Client: The target is protein OPG091 from monkeypox virus: MDPVNFIKTYAPRGSIIFINYAMSLTSHLNPSIEKHVGIYYGTLLSEHLVVESTYRKGVRIVPLDRFFEGYLSAKVYMLENIQVMKIAADMSLTLLGIPYGFGHDRMYCFKLVAECYKNAGIDTSSKRILGKDIFLSQNFTDDNRWIKIYDSNNLTFWQIDYLKG

The starting nanobody is: EVQLVESGGGLVQPGRSLTLSCAASGFTFGPYYMGWYRQAPGKQRELVAAIVDERPFYADSVKGRFTISRDNAKNSIYLQMNSLRPEDTALYYCALLDKDVDDPDDYWKLYWGQGTQVTVSS

In silico complex, binder last:
Amino acid sequence: MDPVNFIKTYAPRGSIIFINYAMSLTSHLNPSIEKHVGIYYGTLLSEHLVVESTYRKGVRIVPLDRFFEGYLSAKVYMLENIQVMKIAADMSLTLLGIPYGFGHDRMYCFKLVAECYKNAGIDTSSKRILGKDIFLSQNFTDDNRWIKIYDSNNLTFWQIDYLKG
Amino acid sequence: EVQLVESGGGLVQPGRSLTLSCAASGFTFGPYYMGWYRQAPGKQRELVAAIVDERPFYADSVKGRFTISRDNAKNSIYLQMNSLRPEDTALYYCALLDKDVDDPDDYWKLYWGQGTQVTVSS
């Protein structure tokens, strides 16, 4: 099952979507393959939308199909508490328009997710790099509160039982 | 075209109150997301308070002092600002999320009002 159809069908609002592209602005700070992340917002006017932060546009909301343009691989994670996820998804709209970057008043893609979930009561651990606290993909994927429900590198992997509950 | 009209700004002494208003019109989708942002000289625009449908959000610096509310019949939001401080001095903007009919790459965007000045000074 392709990741777009999976998300439209099964992913709760607030699910986080990790994408690998051929090139990534954060690849040096994240030693795995170049990584990007977005928050699945859900639907407006029957259109499936993702909130993300990109180098050129900062924090923006885009169609799910557009978010996946040029992807090589994707993973989708959720929390057990759906209400927390809904709050984080709603919080993401308040961050629209913030420019991309690592400065105090800037928003890179992993920080966007961490900030939305902090407001919803979920603190994300960080890694100390050059005297600054930096969020990387591992700060989510290595945290056992986050449940992987989709993995494009394993086409038989997905956790339908969590989505039924 | 989307129109956002802010009002209610002014010069007040510390500890006083103001109420800001914003009326929206010309939108395609509706006032689902509306919010108040502010920008002080030399600083970036920052969130003050917003409503997503019926759920309010507040910046930490204003929690307990400011209250956002909505009147759906008037397509308007309000910001009640109590216990004003000098650091609240800024140009306050209203924002609305709507479809970007002119840019197919950015399907939705925030639209902005002209802003209303709030100055808190002795």

Consultant: All the structures and binding effects we discuss are computed, and none is measured.

Client: Numbering sequentially along each chain, the first design changes binder Phe29 to Ala in CDR1. The phenylalanine rests against target Leu44 and Leu45. What happens?

Consultant: The replacement is predicted to improve binding, and this becomes the working design. Ala29 touches only target Leu45, and binder Tyr37 loses its hydrogen bond to the backbone of target Thr94. These losses don't explain the gain, though a small side chain may fit more easily beside the leucines.

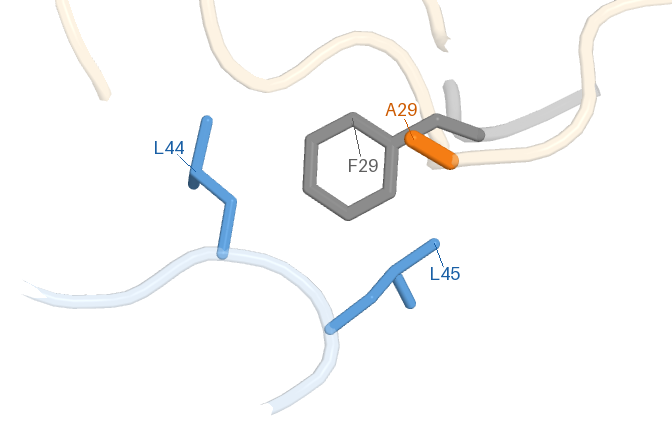
Binder Phe29 to Ala, with the old side chain in gray, the new one in orange, and target Leu44 and Leu45 in blue. Dashes in these pictures mark polar contacts in a single prediction; the text follows the consensus of the predictions, so the two can differ.

Client: In CDR3, binder Trp108 contacts target Leu44, Leu45, Leu49 and Ile61 and hydrogen-bonds to Glu47. How does Trp108 to Phe fare?

Consultant: It is computed to be unfavorable, so tryptophan stays. Phe108 keeps the leucines but loses Ile61 and the hydrogen bond. Binder Lys99 and Tyr107 also lose their polar links to target Glu47, so the cost may come from disturbing these neighbors.

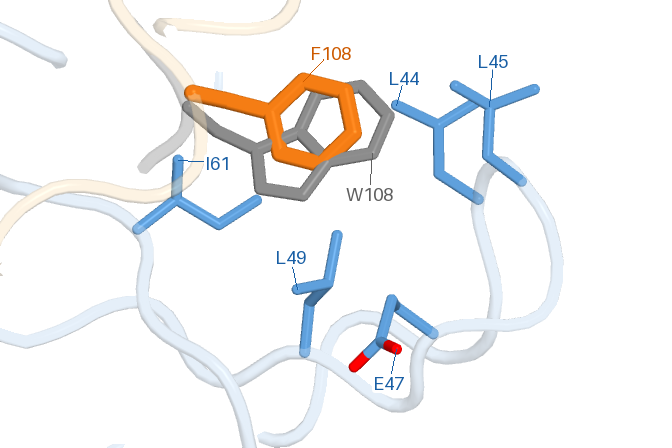
Binder Trp108 to Phe beside target Leu44, Leu45, Glu47, Leu49 and Ile61.

Client: What about binder Tyr33 to Met in CDR1, where the tyrosine lies against target Leu93 and Thr94?

Consultant: This is predicted to stabilize the complex, and Met33 joins Ala29 in the working design. Methionine touches the same residues, and binder Tyr37 regains its bond to the target backbone, although binder Tyr107 lets go of target Glu47. A flexible, nonpolar chain may settle against this helix more readily than a rigid ring.

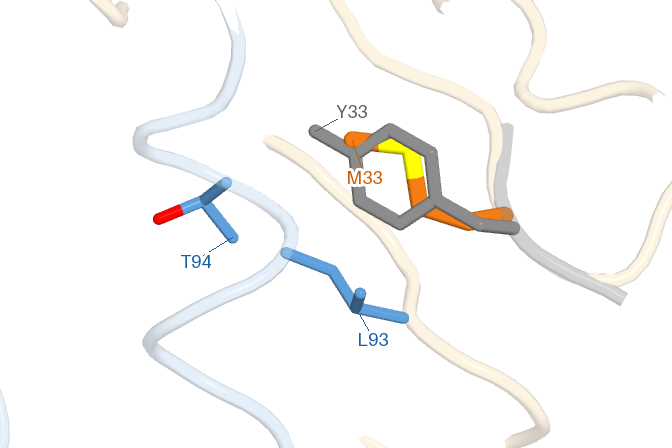
Binder Tyr33 to Met next to target Leu93 and Thr94.

Client: With Met33 present, binder Trp108 has the same partners as before. What does Trp108 to Phe do in this setting?

Consultant: Here it is computed to be about neutral, and the working design keeps Trp108. Phenylalanine again holds the target leucines and loses Ile61 and Glu47. This time binder Tyr107 has no bond to target Glu47 to lose, which may be why the same replacement costs less.

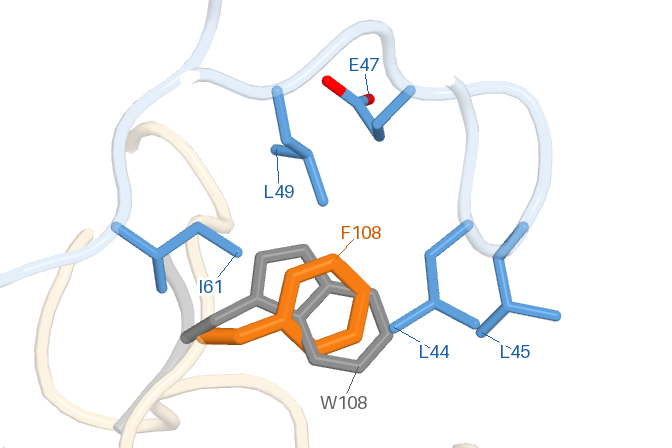
Binder Trp108 to Phe among target Leu44, Leu45, Glu47, Leu49 and Ile61.

Client: Binder Phe57, in CDR2, sits on target Asp90, Met91 and Thr94. What comes of Phe57 to Tyr?

Consultant: Predicted binding is essentially unchanged, so phenylalanine remains. Tyr57 still covers Asp90 and Met91 and adds a hydrogen bond to Asp90, but no longer reaches Thr94. Binder Met33 and Val52 also come away from target Leu93, so the new bond may merely offset lost packing.

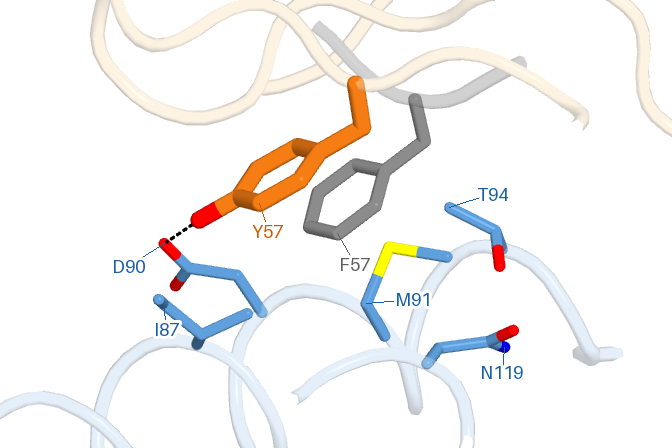
Binder Phe57 to Tyr with target Ile87, Asp90, Met91, Thr94 and Asn119.

Client: And binder Phe57 to Ile, replacing the ring on that same patch with a branched chain?

Consultant: That is predicted to impair binding and is not kept. Ile57 touches target Asp90 and Met91, as tyrosine does, but makes no hydrogen bond. A flat aromatic face probably suits this helix surface better than a branched aliphatic group.

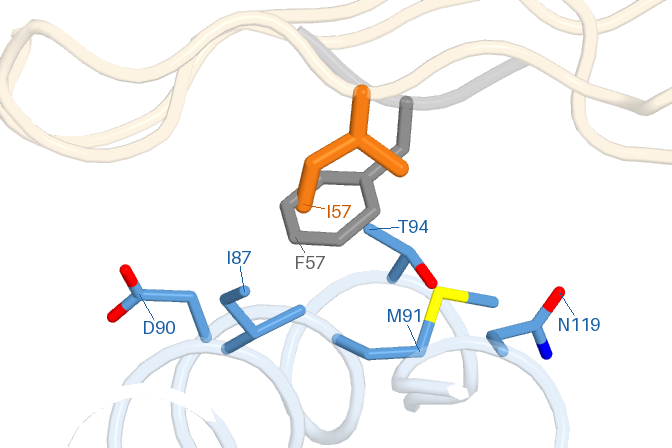
Binder Phe57 to Ile with target Ile87, Asp90, Met91, Thr94 and Asn119.

Client: Binder Leu97 in CDR3 leans on target Leu93. What is the effect of Leu97 to Glu?

Consultant: It is predicted to destabilize the complex greatly, so leucine stays. Glu97 touches target Leu93 and Leu96, while binder Trp108 loses its hydrogen bond to target Glu47. The likely problem is that a carboxylate must shed water to sit among leucines, which offer its charge nothing in return.

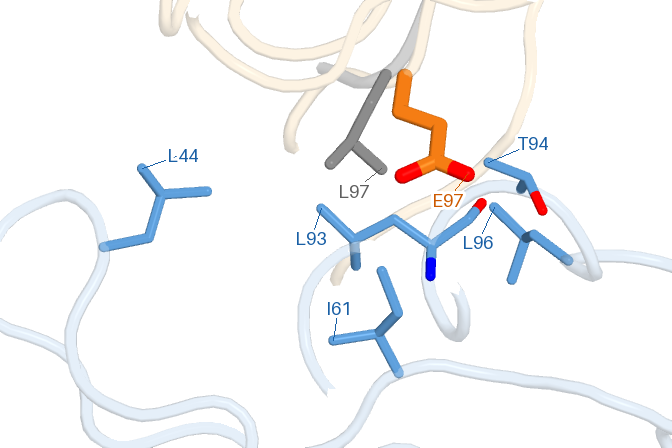
Binder Leu97 to Glu near target Leu44, Ile61, Leu93, Thr94 and Leu96.

Client: In CDR1, binder Tyr32 hydrogen-bonds to target Tyr41 and nestles against Tyr41, Leu44 and Leu93. How about Tyr32 to Asn?

Consultant: The replacement is computed to be slightly favorable, and Asn32 enters the working design. It touches only target Leu44. Elsewhere, binder Ala29 regains target Leu45 and binder Tyr107 regains target Glu47, while binder Trp108 leaves target Ile61. The smaller residue may let the loops settle, but the contacts give no clear explanation.

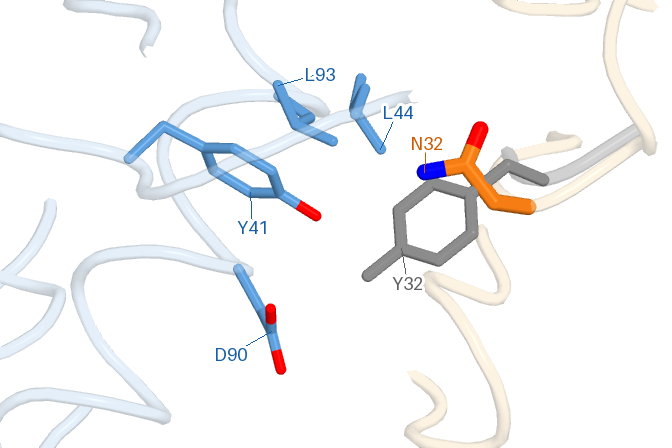
Binder Tyr32 to Asn beside target Tyr41, Leu44, Asp90 and Leu93.

Client: Binder Phe57 now touches target Asn119 as well as Asp90, Met91 and Thr94. What does Phe57 to Met give?

Consultant: This design is predicted to impair binding severely and is set aside. The nanobody shifts on the target, Met57 retains only Asp90, and binder Tyr37 loses its bond to the backbone of target Thr94. A rigid ring here may help set the orientation of the whole binder.

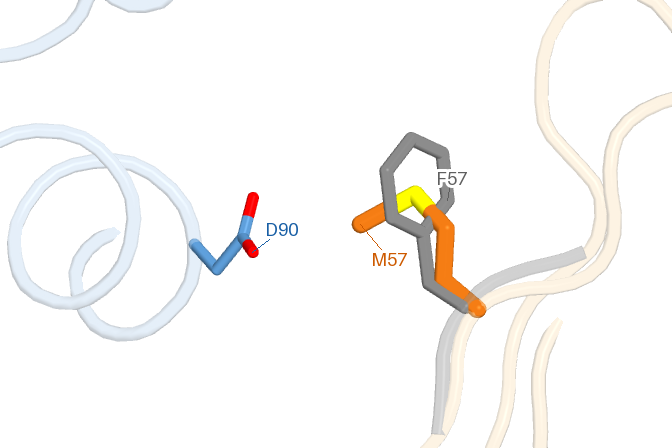
Binder Phe57 to Met near target Asp90, with the old binder laid onto the new pose.

Client: Binder Arg55 in CDR2 forms a salt bridge with target Asp90 and touches Ile87. What about Arg55 to Lys?

Consultant: It is computed to be strongly unfavorable, so arginine remains. Lys55 keeps the salt bridge but loses Ile87 and brings its positive charge near target Arg13. Binder Phe57 also slips off target Thr94 and Asn119. Repulsion and poorer packing could both contribute, which suggests that charge alone is not enough here.

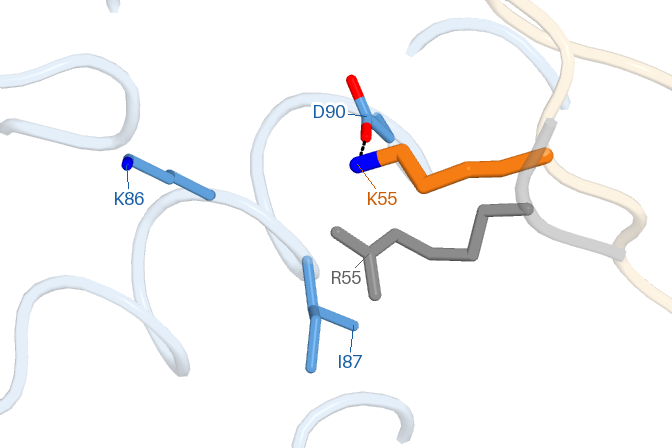
Binder Arg55 to Lys alongside target Lys86, Ile87 and Asp90.

Client: Back at the binder leucine that meets target Leu93, how does Leu97 to Ile turn out?

Consultant: The replacement is predicted to destabilize the complex and is dropped. Ile97 contacts target Ile61 instead of Leu93. Binder Val52 also loses target Leu93, and binder Leu110 loses target Leu96. Since the two side chains are isomers, branching closer to the backbone is the probable cause.

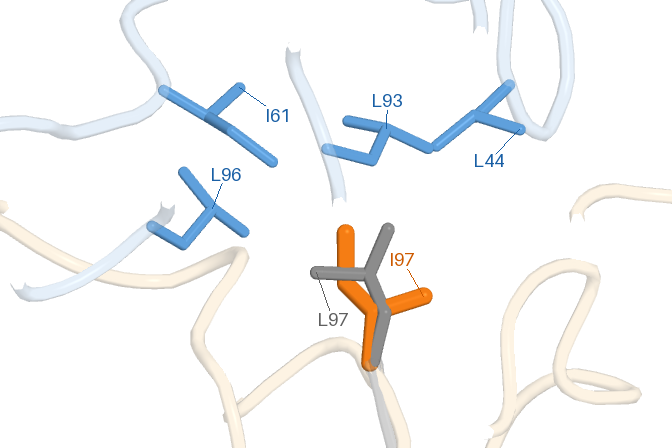
Binder Leu97 to Ile among target Leu44, Ile61, Leu93 and Leu96.

Client: Binder Ala50 in CDR2 only grazes target Thr94. What happens with Ala50 to His?

Consultant: Histidine is predicted to impair binding greatly, and the working design keeps alanine. The model cannot place this binder reliably, so there are no trustworthy new contacts to describe. One possibility is that the space over Ala50 is too tight for a ring.

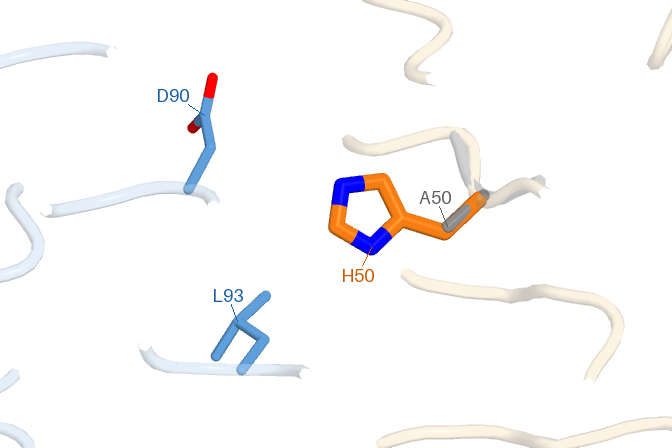
Binder Ala50 to His near target Asp90 and Leu93, with the old binder superimposed on the new pose.

Client: Binder Ala29 currently touches target Leu45. What does Ala29 to Leu do?

Consultant: That is computed to be unfavorable, so Ala29 stays. Leu29 reaches both target Leu44 and Leu45, as the original phenylalanine does, but salt bridges break between binder Asp105 and target Arg66 and between binder Asp106 and target Lys57. Both larger residues trail alanine, suggesting that bulk here compromises the fit elsewhere.

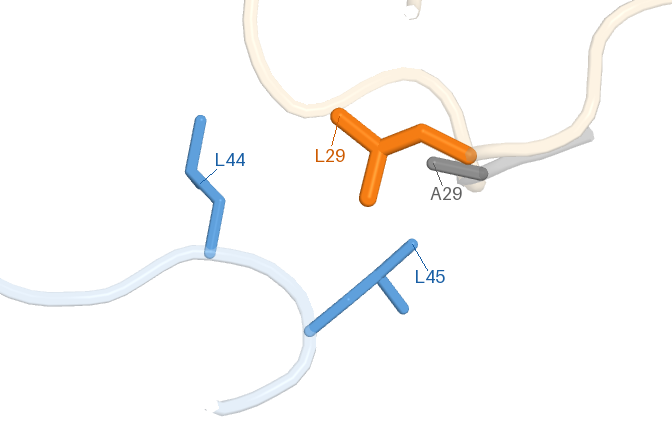
Binder Ala29 to Leu next to target Leu44 and Leu45.

Client: And binder Leu97 to Trp, again at the contact with target Leu93?

Consultant: It is predicted to destabilize the complex severely and is not adopted. The binding arrangement is too uncertain to read contacts from. Tryptophan is probably too large for a site that seems to select for shape as well as nonpolar character.

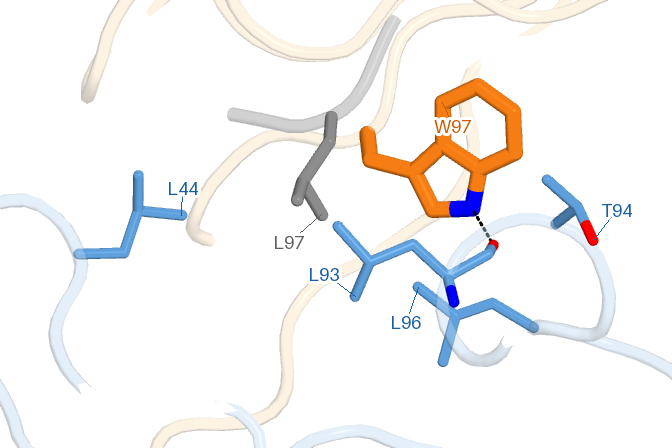
Binder Leu97 to Trp with target Leu44, Leu93, Thr94 and Leu96.

Client: Binder Lys99 in CDR3 makes a salt bridge with target Glu47. How does Lys99 to Arg compare?

Consultant: The computed effect is about neutral, and lysine is retained. Arg99 forms the same bridge, so either positive side chain appears able to serve this glutamate.

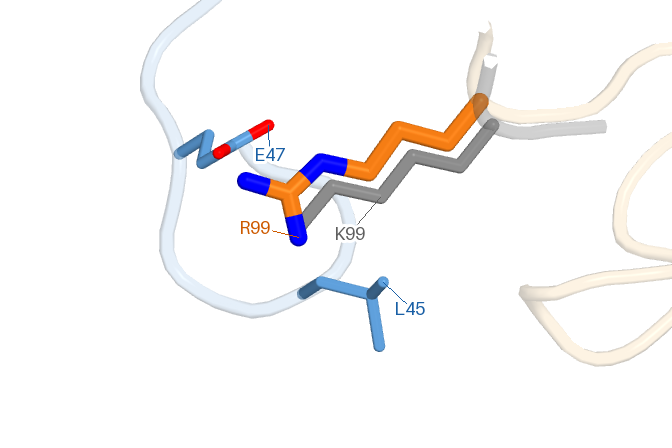
Binder Lys99 to Arg beside target Leu45 and Glu47.

Client: Further along CDR3, binder Leu110 rests on target Leu96. What about Leu110 to Phe?

Consultant: Phenylalanine is predicted to impair binding, leaving the working design as it is. The ring still meets Leu96, but binder Asp105 loses its salt bridge to target Arg66. The extra bulk may nudge the rest of the loop out of position.

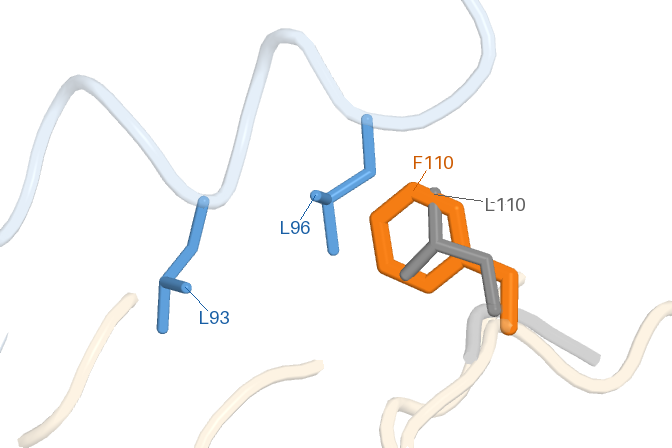
Binder Leu110 to Phe near target Leu93 and Leu96.

Client: Binder Trp108 now covers target Leu44, Leu45 and Leu49 and hydrogen-bonds to Glu47. What follows from Trp108 to Met?

Consultant: The complex is predicted to be about as stable as before, and Trp108 stays. Met108 touches only target Leu44. The contacts don't explain why so much can be lost at so little cost, but the tryptophan seems less essential than it looks.

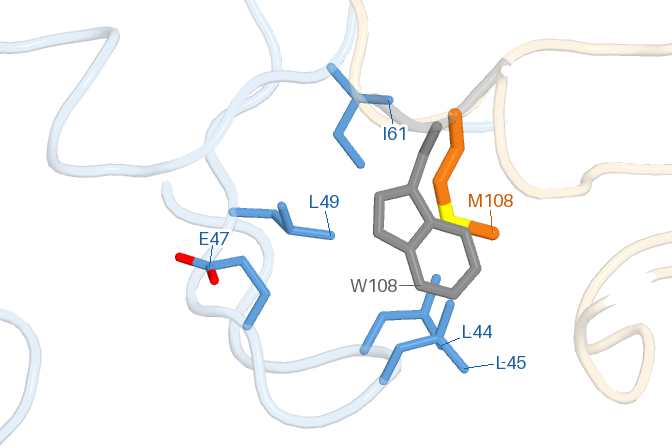
Binder Trp108 to Met among target Leu44, Leu45, Glu47, Leu49 and Ile61.

Client: Binder Pro104 in CDR3 hydrogen-bonds through its backbone to target Arg66. What does Pro104 to Asp change?

Consultant: It is computed to be neither favorable nor unfavorable, so proline remains. Asp104 keeps the bond, which needs no particular side chain. New salt bridges join binder Asp105 to target Lys57 and binder Asp106 to target Arg60, but they may add little because water competes for such charges.

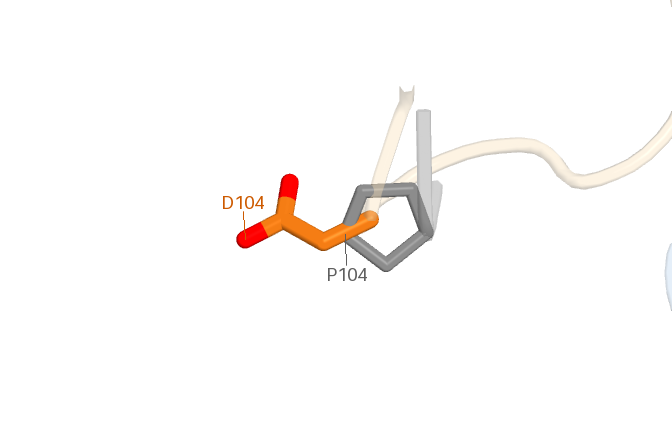
Binder Pro104 to Asp, with no target residue near enough to be drawn.

Client: What about binder Leu110 to Trp, where the leucine lies against target Leu96?

Consultant: This is computed to be highly unfavorable, and leucine is kept. Trp110 holds Leu96 and adds a hydrogen bond to the backbone of target Leu93. However, binder Val52, Phe57 and Tyr107 lose packing against target Leu93, Asn119 and Glu47, respectively. The penalty grows from phenylalanine to tryptophan, which points to crowding.

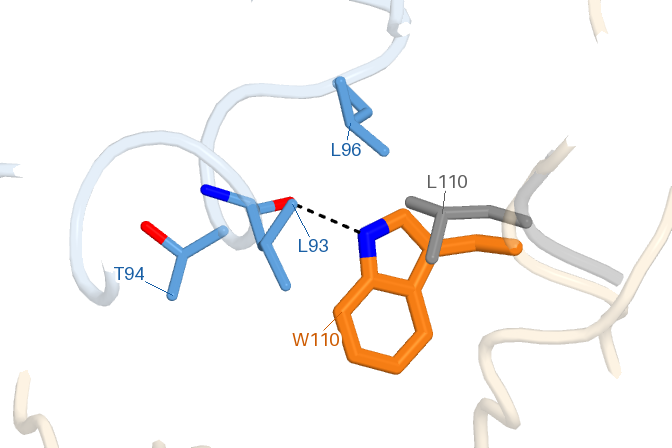
Binder Leu110 to Trp beside target Leu93, Thr94 and Leu96.

Client: Which design is best overall?

Consultant: The working design carrying Phe29 to Ala, Tyr32 to Asn and Tyr33 to Met. Together these are predicted to improve binding greatly over the start, and the interface is modelled with confidence. Its sequence is: EVQLVESGGGLVQPGRSLTLSCAASGFTAGPNMMGWYRQAPGKQRELVAAIVDERPFYADSVKGRFTISRDNAKNSIYLQMNSLRPEDTALYYCALLDKDVDDPDDYWKLYWGQGTQVTVSS

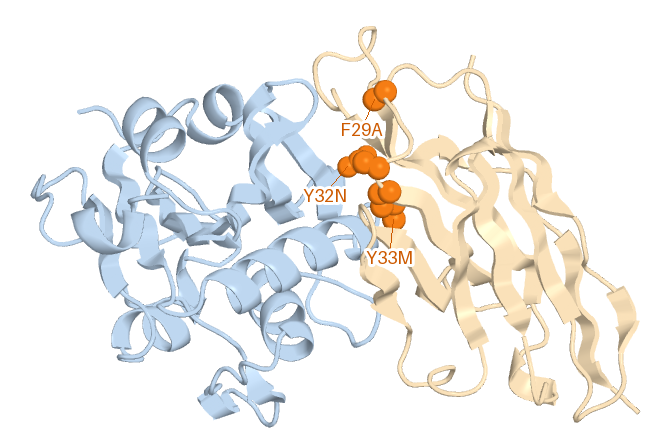
The whole final complex, with the target in pale blue, the binder in pale orange, and the side chains that differ from the start as orange spheres.

Client: So what does this target want from a binder?

Consultant: The predictions favor a close fit along the target stretch from Ile87 to Leu96. On the binder, that means arginine at 55 to pair with target Asp90, an aromatic ring at 57, and leucines at 97 and 110 against target Leu93 and Leu96. They also favor alanine over the larger residues tried at 29 and 50, flexible methionine at 33 and, slightly, asparagine at 32.

CDR3 also supplies complementary charges, with binder Lys99 facing target Glu47 and binder Asp105 and Asp106 facing target Arg66 and Lys57, though no replacement tests those aspartates directly. Binder position 99 accepts arginine and 104 accepts aspartate, while 108 tolerates other large nonpolar residues in some settings.

The predictions argue against charge or altered branching at binder position 97, added bulk at 29, 50, 97 or 110, lysine at 55, and loss of the ring at 57. Across these designs, they favor a side chain of fitting size and shape over one that simply makes more contacts.